# Editing a minibinder against a polyketide cyclase family protein

A leucine-rich helix interspersed with polar and positively charged side chains poses a mixed chemical problem: a binder has to cover the greasy surface without stranding polar groups away from water. Such a helix, with a tryptophan and an arginine beside it, formed the site on this target, a Cognatishimia protein of the polyketide cyclase / dehydrase and lipid transport family. All structures and outcomes here came from computational prediction, and none was measured.

Target sequence: MEFTAKDDLDVPIEAAFDLLSDYDVIERMAMRRGVEVQRHNPEKPIGLGTSWDVEFEWRGKDVPMQAQIIKYERPDVLEIEAIMPGMDVVVHFELVALSKKRTRMHFHATSTAKTLPMRLLLQSLKLARSSIDRKIKERVSMQCRNLEERYAQAA

Starting binder sequence: NDDDEIGPNGADRREFKKFARAYYEELGGEDAREEALEFLREFVSIAKELGVSPEDIKQFAEDFKSEL

The two are predicted to dock like this:
């Protein structure tokens, strides 16, 4: 099942990409929320093949996840694969420069269910697609606003 | 909220019912109905957290139960 959204942000494309892929900040925020995050080979710079073991609590259960950057093409493309029990997700970000100071973010996610319970969940989202599409767009817009705020603070 | 842009609601609902029946058959055994109903309760809770409307949740629950 695929989810797409786009929005624009007042950040130059190279800065937008660097902020979007700033996993040192992302890891710190996740740990504040009680998520266990372990980066593999932390001495290496963030890039293609960077991977993590993640564990979070959901509905009283610990859910393991493995995440990996599977495309890293600065400043245009960032793609991450997340592998969980019963479901795999590929998240794709594509950035397009609209001007020297302005970027368009294209978000694309593909979810693949590996079990019948997860297939039922994804099928239900297809039947409620308008509600889910609205939430995805809101989340992408919030991420664009977050990047704008972080860029302004760094400037 | 029905979504006519994907096509007939009937086709998507039939696909959901097929998965529900397949899941019920995969469970098998004497406790299959009870296990399926427990899954349905968890499923409804998850759908609410994801922001699925109450109307759609009710329809999914009815469609799921119809295959038990």
């Amino acid at each position: 099942m695929e989810f797409t959204a786009k929005d624009d942000l007042d950040v130059p494309i190279e800065a937008a990409f660097d902020l979007l892929s700033d996993y040192d900040v992302i890891e710190r925020m996740a740990m504040r929320r009680g998520v266990e995050v372990q980066r593999h080979n932390p001495e290496k710079p963030i890039g293609l093949g960077t991977s993590w073991d993640v564990e979070f609590e959901w509905r009283g259960k610990d859910v393991p996840m493995q995440a990996q950057i599977i495309k890293y093409e600065r400043p245009d493309v960032l793609e991450i694969e997340a592998i969980m029990p019963g479901m795999d997700v590929v998240v794709h970000f594509e950035l397009v420069a609209l001007s020297k100071k302005r970027t368009r973010m294209h978000f694309h996610a593909t979810s693949t269910a590996k079990t019948l319970p997860m297939r039922l969940l994804l099928q239900s989202l297809k039947l409620a697609r308008s509600s889910i599409d609205r939430k995805i767009k809101e989340r992408v817009s919030m991420q664009c606003r977050n990047l704008e705020e972080r860029y302004a603070q760094a400037a | 909220n029905d979504d006519d842009e994907i096509g007939p609601n009937g086709a998507d609902r039939r696909e959901f019912k097929k998965f529900a029946r397949a899941y019920y058959e995969e469970l098998g055994g004497e406790d299959a109905r009870e296990e399926a109903l427990e899954f349905l309760r968890e499923f409804v809770s998850i759908a609410k957290e994801l922001g699925v409307s109450p109307e759609d949740i009710k329809q999914f629950a009815e469609d799921f139960k119809s295959e038990l």

The binder was a helical protein of 68 residues. Its second helix lay along the target helix from Leu116 to Leu127, its third also reached the target's Trp58 and Arg59, and its fourth met the target near Ser124. Each mutant was compared with the reference, the best design up to that point. An edit was carried forward only if it strengthened the modelled interaction.

## Mutant 1: E15H

Glu15, in the binder's second helix, rested against the target's Gln123 and was changed to histidine. The modelled interaction stayed about the same. His15 leaned on the same glutamine, which suggested that this contact did not need a negative charge.

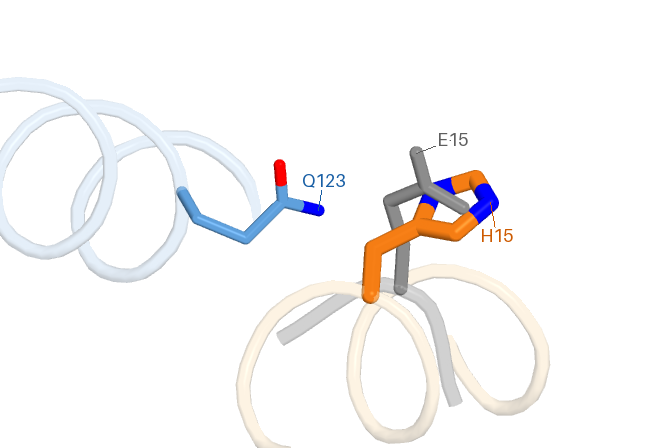
E15H beside the target's Gln123, with the old side chain in gray, the new one in orange and target residues in blue. Each close-up shows one of several predicted models, with close polar atoms joined by dashes; the text follows the consensus of the predictions, so the two can differ.

## Mutant 2: F39Y

In the binder's third helix, Phe39 covered the target's Pro117 and Leu120, and tyrosine added a hydroxyl to its ring. This made no appreciable difference to the modelled interaction.

Tyr39 kept the packing and hydrogen-bonded to the target backbone at Pro117 and Leu121. Elsewhere, the binder's Asp12 lost its backbone hydrogen bond with target Gln123, and its neighbor Arg13 left target Leu127. Gains and losses may have cancelled.

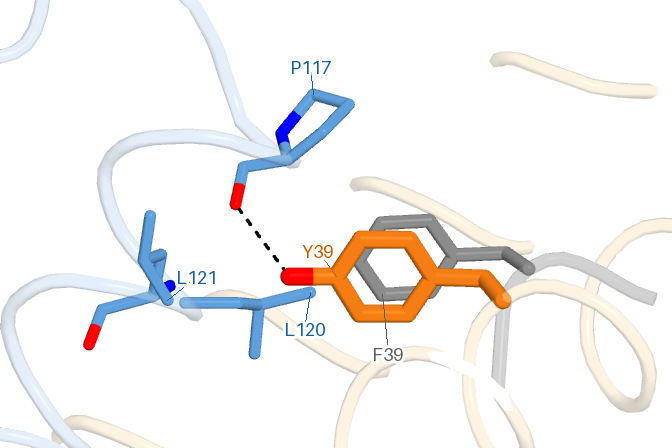
F39Y with the target's Pro117, Leu120 and Leu121.

## Mutant 3: E42L

Leucine replaced Glu42, a third-helix residue that formed a salt bridge with the target's Arg59. The modelled interaction got weaker. The mutant could not be placed reliably on the target, so its contacts were unknown, but the loss of a charged partner for the arginine was a plausible cause.

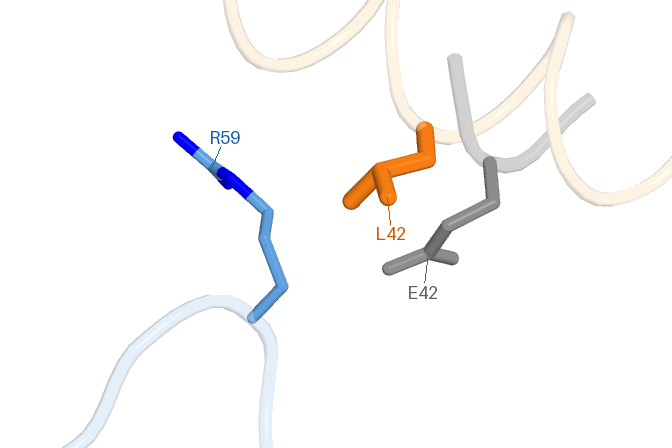
E42L next to the target's Arg59.

## Mutant 4: D3E

Asp3, in the binder's first helix, had no consistent contact with the target. Lengthening it to glutamate left the modelled interaction essentially unchanged. Glu3 found no lasting partner either, as might be expected away from the interface. The binder's Glu26 slipped off target Leu116 at no evident cost.

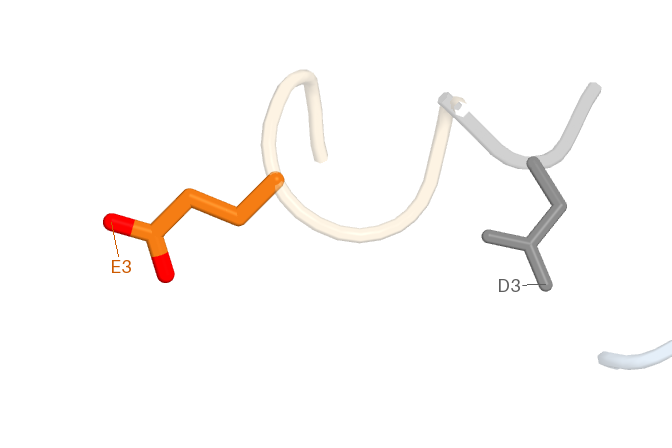
D3E, with the old binder laid onto the new pose and no target residue near enough to draw.

## Mutant 5: F16Y

The ring of Phe16, in the second helix, lay against the target's Leu120 and Gln123. With tyrosine there, the modelled interaction was about as strong as before. Tyr16 touched both residues, although the binder's Arg13 lost contact with target Leu127. The shared ring probably did the work, with little help from the hydroxyl.

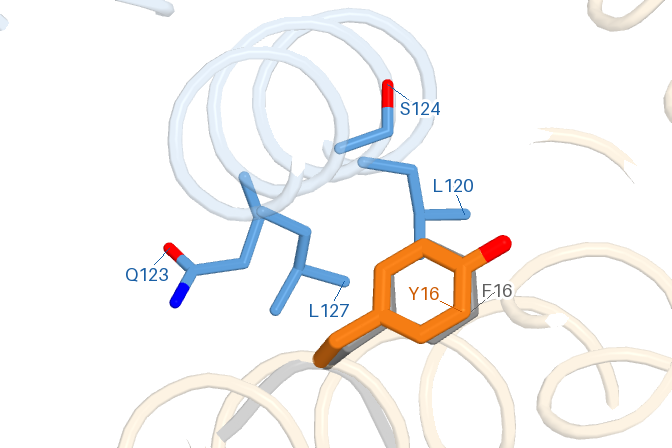
F16Y among the target's Leu120, Gln123, Ser124 and Leu127.

## Mutant 6: D12I

Early in the second helix, Asp12 made a backbone hydrogen bond with target Gln123 and touched target Leu127. Changing it to isoleucine weakened the modelled interaction, and no dependable pose emerged. Isoleucine is nonpolar and branches close to the backbone, and either property may have suited this part of the helix poorly.

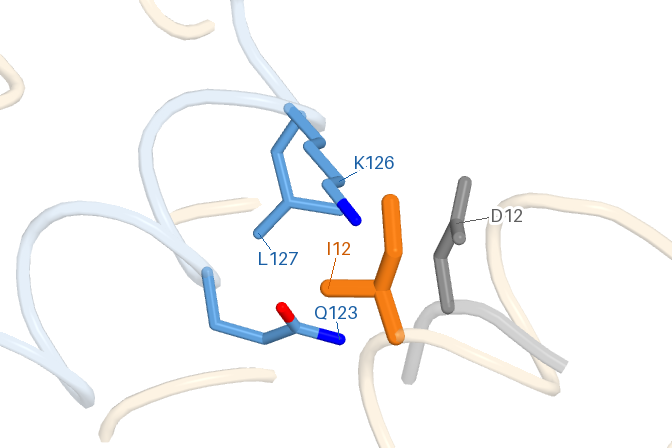
D12I with the target's Gln123, Lys126 and Leu127.

## Mutant 7: R13Y

The next binder residue, Arg13, lay against the target's Leu127 and was exchanged for tyrosine. The result was a weaker modelled interaction. The binder's placement was too uncertain for contacts to explain why, though a rigid ring may have been a poor substitute for a flexible, charged chain.

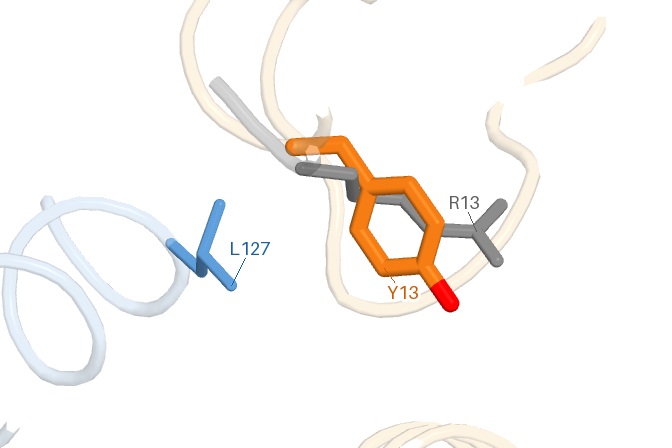
R13Y beside the target's Leu127.

## Mutant 8: F19S

Phe19, midway along the second helix, pressed against the target's Arg119 and Leu120. Serine replaced its large ring with a small polar group. The modelled interaction got stronger, and this mutant became the reference.

Ser19 still touched target Leu120 and added a hydrogen bond to target Gln123. The binder's Asp12 traded its backbone bond with that glutamine for packing and a salt bridge with target Lys126, and binder Phe16 reached target Leu127. The binder's Glu15 and Glu26 lost their contacts. These shifts suggested that removing the ring let the whole helix settle differently.

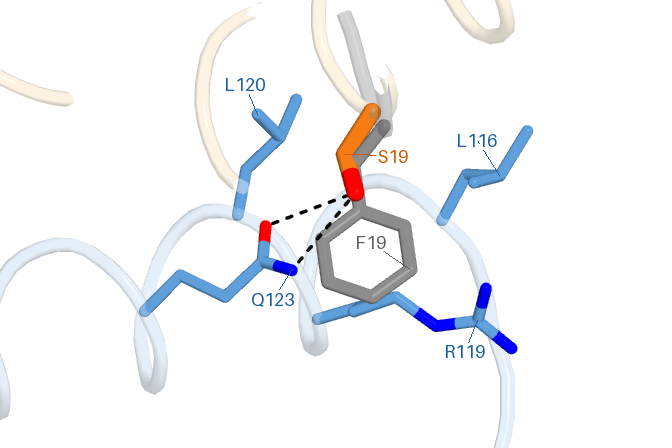
F19S among the target's Leu116, Arg119, Leu120 and Gln123.

## Mutant 9: R13Y

With Ser19 in place, the binder's Arg13 still touched target Leu127, and tyrosine was substituted again. The modelled interaction became much weaker. Once more there was no trustworthy pose to inspect. A loss on both backgrounds suggested that arginine offered something, perhaps charge or flexibility, that its modest contact did not reveal.

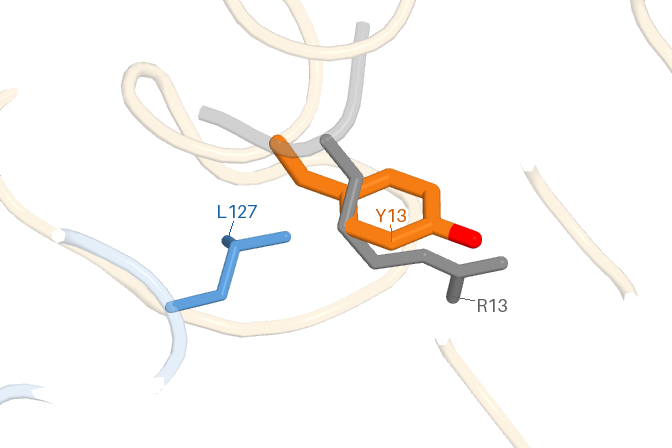
R13Y shown with the target's Leu127.

## Mutant 10: S19E

The binder's Ser19, which touched target Leu120 and hydrogen-bonded to target Gln123, was changed to glutamate. This weakened the modelled interaction sharply.

Glu19 lay against the target's Arg119 and Leu120 and formed a salt bridge with the arginine, but the hydrogen bond was gone. Binder Asp12 lost target Lys126, and binder Phe43 lost target Leu120. The binder's Glu15 and Glu26 regained the contacts they had made alongside Phe19, so a longer side chain may have pushed the helix back toward its earlier seating.

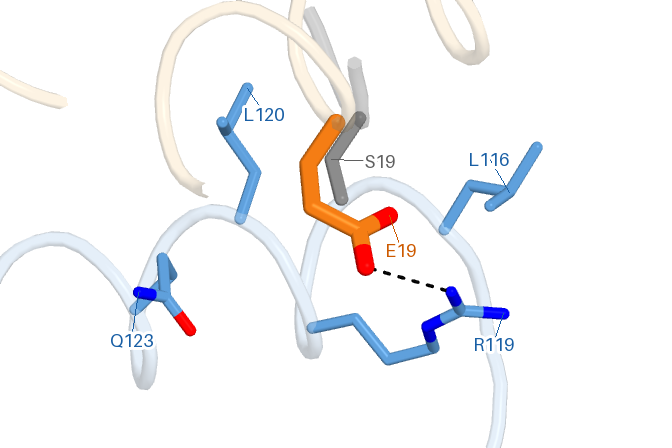
S19E with the target's Leu116, Arg119, Leu120 and Gln123.

## Mutant 11: L50F

Leu50, at the end of the third helix, touched the target's Leu125 in the reference. Enlarging it to phenylalanine produced no clear change in the modelled interaction. The ring met target Ile132 instead, and binder Glu26 returned to target Leu116. One hydrophobic contact had apparently been swapped for another of similar value.

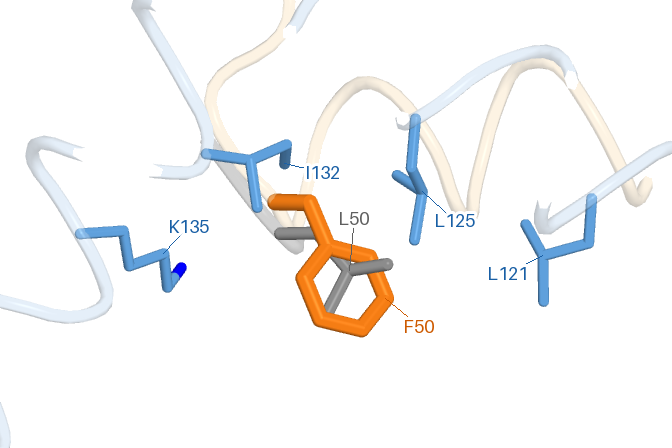
L50F among the target's Leu121, Leu125, Ile132 and Lys135.

## Mutant 12: Y23I

Tyr23, in the second helix, spanned the target's Leu116, Pro117 and Leu120. With isoleucine in its place, the modelled interaction was far weaker, and the prediction settled on no reliable arrangement. A short, branched side chain probably could not cover the patch as the broad ring had.

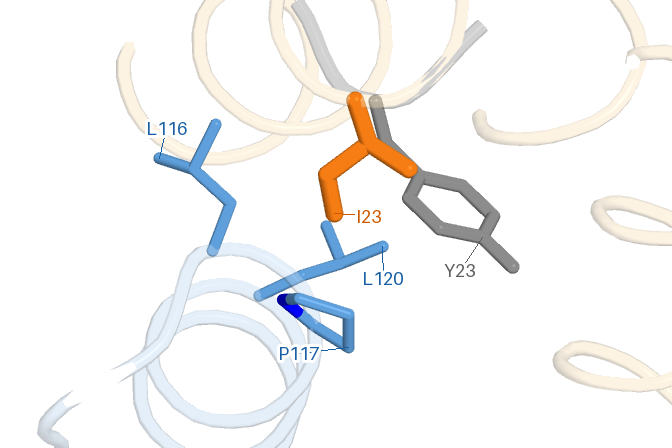
Y23I facing the target's Leu116, Pro117 and Leu120.

## Mutant 13: D12P

Proline replaced the binder's Asp12, which now touched the target's Lys126 and Leu127 and formed a salt bridge with the lysine. A large drop in the modelled interaction followed, with no credible pose. Proline removes the charge and the backbone amide hydrogen while restricting the backbone, so it may have disturbed the helix as well as the contact.

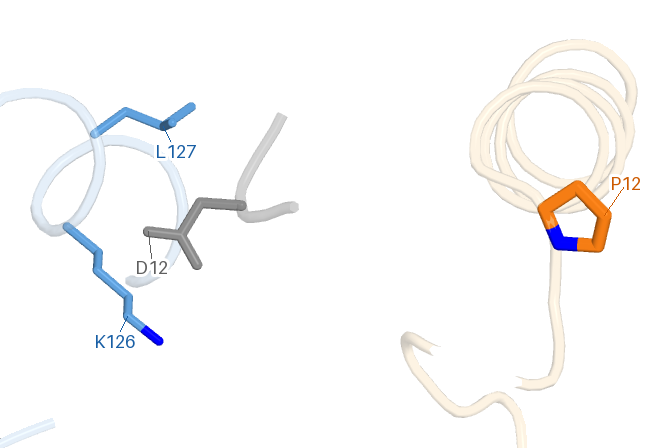
D12P, with the mutant laid onto the earlier design's pose beside the target's Lys126 and Leu127.

## Mutant 14: Y23M

The binder's Tyr23, still covering target Leu116, Pro117 and Leu120, was changed to methionine. The modelled interaction weakened.

Met23 reached both leucines but missed the proline. New contacts from binder Ile46 to target Leu121 and from binder Phe60 to target Leu127 did not compensate. The loss was milder than with isoleucine, consistent with a long, flexible chain replacing part of the ring's surface.

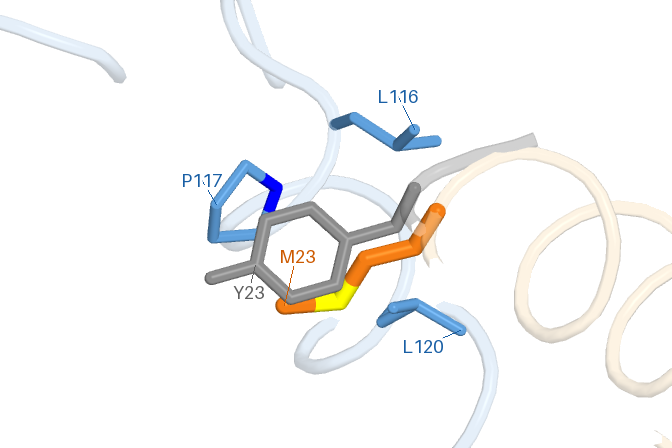
Y23M with the target's Leu116, Pro117 and Leu120.

## Mutant 15: E42A

The binder's Glu42, paired with target Arg59, was trimmed to alanine. The modelled interaction came out weaker than in the reference.

Ala42 touched the target's Trp58 and Arg59 but could form no salt bridge. Binder Ser45 also lost its hydrogen bond to the arginine, and binder Phe16 and Phe43 lost some packing. Since both leucine and alanine fell short, the missing carboxylate seemed a likelier cause than size.

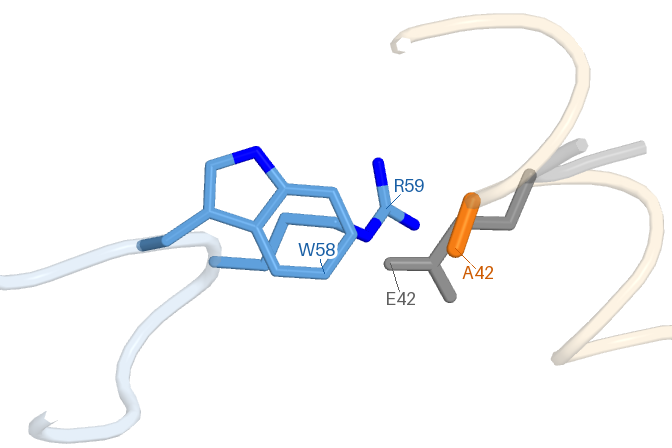
E42A beside the target's Trp58 and Arg59.

## Mutant 16: F43L

Phe43, in the third helix, sat against the target's Leu120, Leu121 and Ser124. Leucine kept the position hydrophobic while reducing its bulk. The modelled interaction grew much stronger, and F43L joined F19S in the reference.

Leu43 held both target leucines and gave up the serine. Around it, the binder's Ile46, Leu50 and Phe64 gained contacts with the target's Leu121, Ile132 and Leu120, respectively, while binder Asp12 left target Leu127. The ring had probably acted as a wedge, holding its neighbors away from the target.

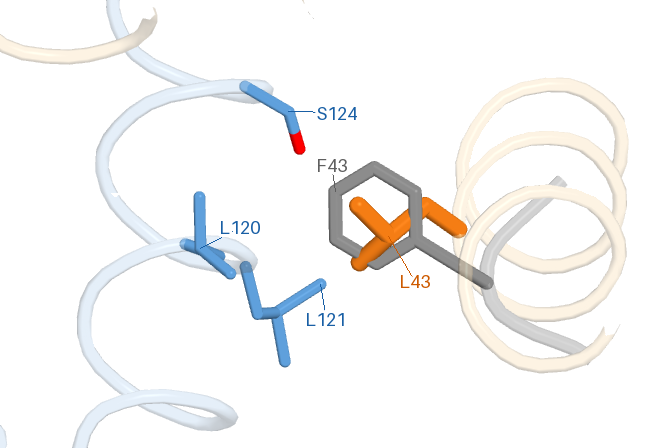
F43L against the target's Leu120, Leu121 and Ser124.

## Mutant 17: F60H

In the binder's fourth helix, Phe60 rested on the target's Ser124. Histidine put a smaller, polar ring there. This strengthened the modelled interaction, and the edit was added to the reference.

His60 hydrogen-bonded to target Ser124 while touching both it and Leu127. Binder Leu50 gained target Ala128 and a backbone hydrogen bond with target Ser131, and binder Val52 reached target Leu127. The binder's Asp12, Arg13 and Phe16 each lost some packing. The benefit plausibly came from giving the serine hydroxyl a partner in otherwise greasy surroundings.

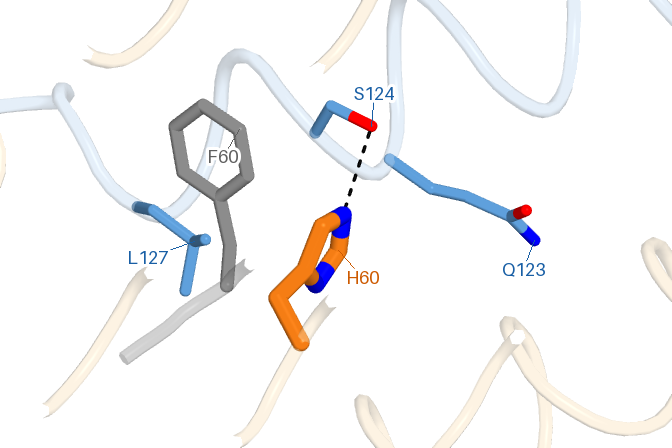
F60H with the target's Gln123, Ser124 and Leu127.

## Mutant 18: D12Q

The binder's Asp12 retained only its salt bridge with target Lys126 when it was changed to glutamine. The modelled interaction held roughly level, so aspartate stayed. Gln12 lay against the lysine without a charge pair. A polar, helix-compatible residue may have been enough here, although isoleucine and proline had been tested on different backgrounds.

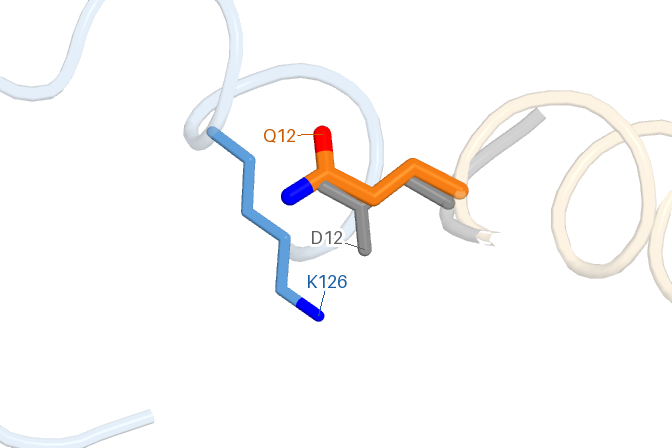
D12Q next to the target's Lys126.

## Mutant 19: A22L

Ala22, in the second helix, touched the target's Leu116 and was enlarged to leucine. The modelled interaction was neither clearly stronger nor weaker, and alanine was retained. Leu22 found no further partner, so its extra bulk probably lay at the rim of the interface.

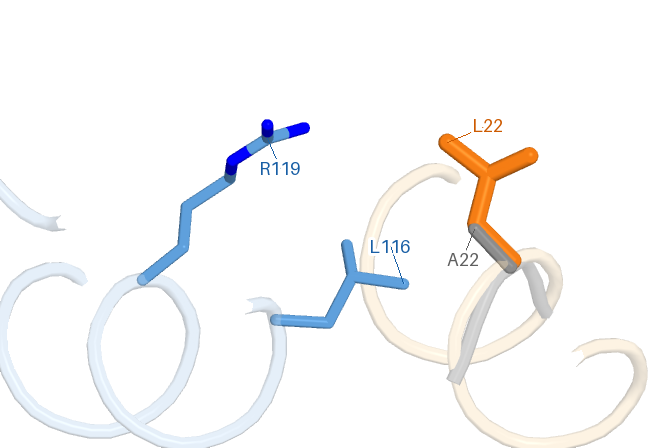
A22L beside the target's Leu116 and Arg119.

## The final design

The best design overall was mutant 17, carrying F19S/F43L/F60H. Its modelled interaction was far stronger than that of the starting binder, and its interface was predicted with confidence.

Final binder sequence: NDDDEIGPNGADRREFKKSARAYYEELGGEDAREEALEFLRELVSIAKELGVSPEDIKQHAEDFKSEL

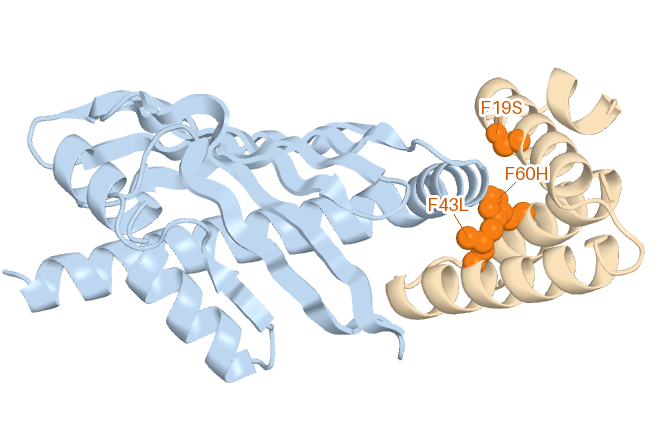
The final complex, with the target in pale blue, the binder in pale orange and the side chains changed by F19S/F43L/F60H as orange spheres.

## What this target wants from a binder

The predictions favored closely fitted hydrophobic cover for the target's Leu116, Pro117, Leu120 and Leu121, supplied mainly by the binder's Phe16, Tyr23, Phe39, Leu43, Ile46 and Phe64. The preferred size depended on the position: binder position 23 did best with its aromatic ring, whereas position 43 did much better with leucine than with phenylalanine. The binder's Leu50 and Val52 extended the cover along the target helix.

For the target's polar groups, the models favored a small serine at binder position 19 facing Gln123 and a histidine at position 60 facing Ser124. They also favored glutamate at position 42, which engaged target Arg59 together with the binder's Ser45 and Glu49.

The predictions argued against phenylalanine or glutamate at binder position 19, nonpolar residues at 42, isoleucine or methionine at 23, isoleucine or proline at 12, and tyrosine in place of Arg13. Added bulk at 22 or 50 brought no predicted gain, and a new hydrogen bond or salt bridge did not guarantee one. The favored side chains were those that suited their own spot and appeared to let their neighbors reach the target too.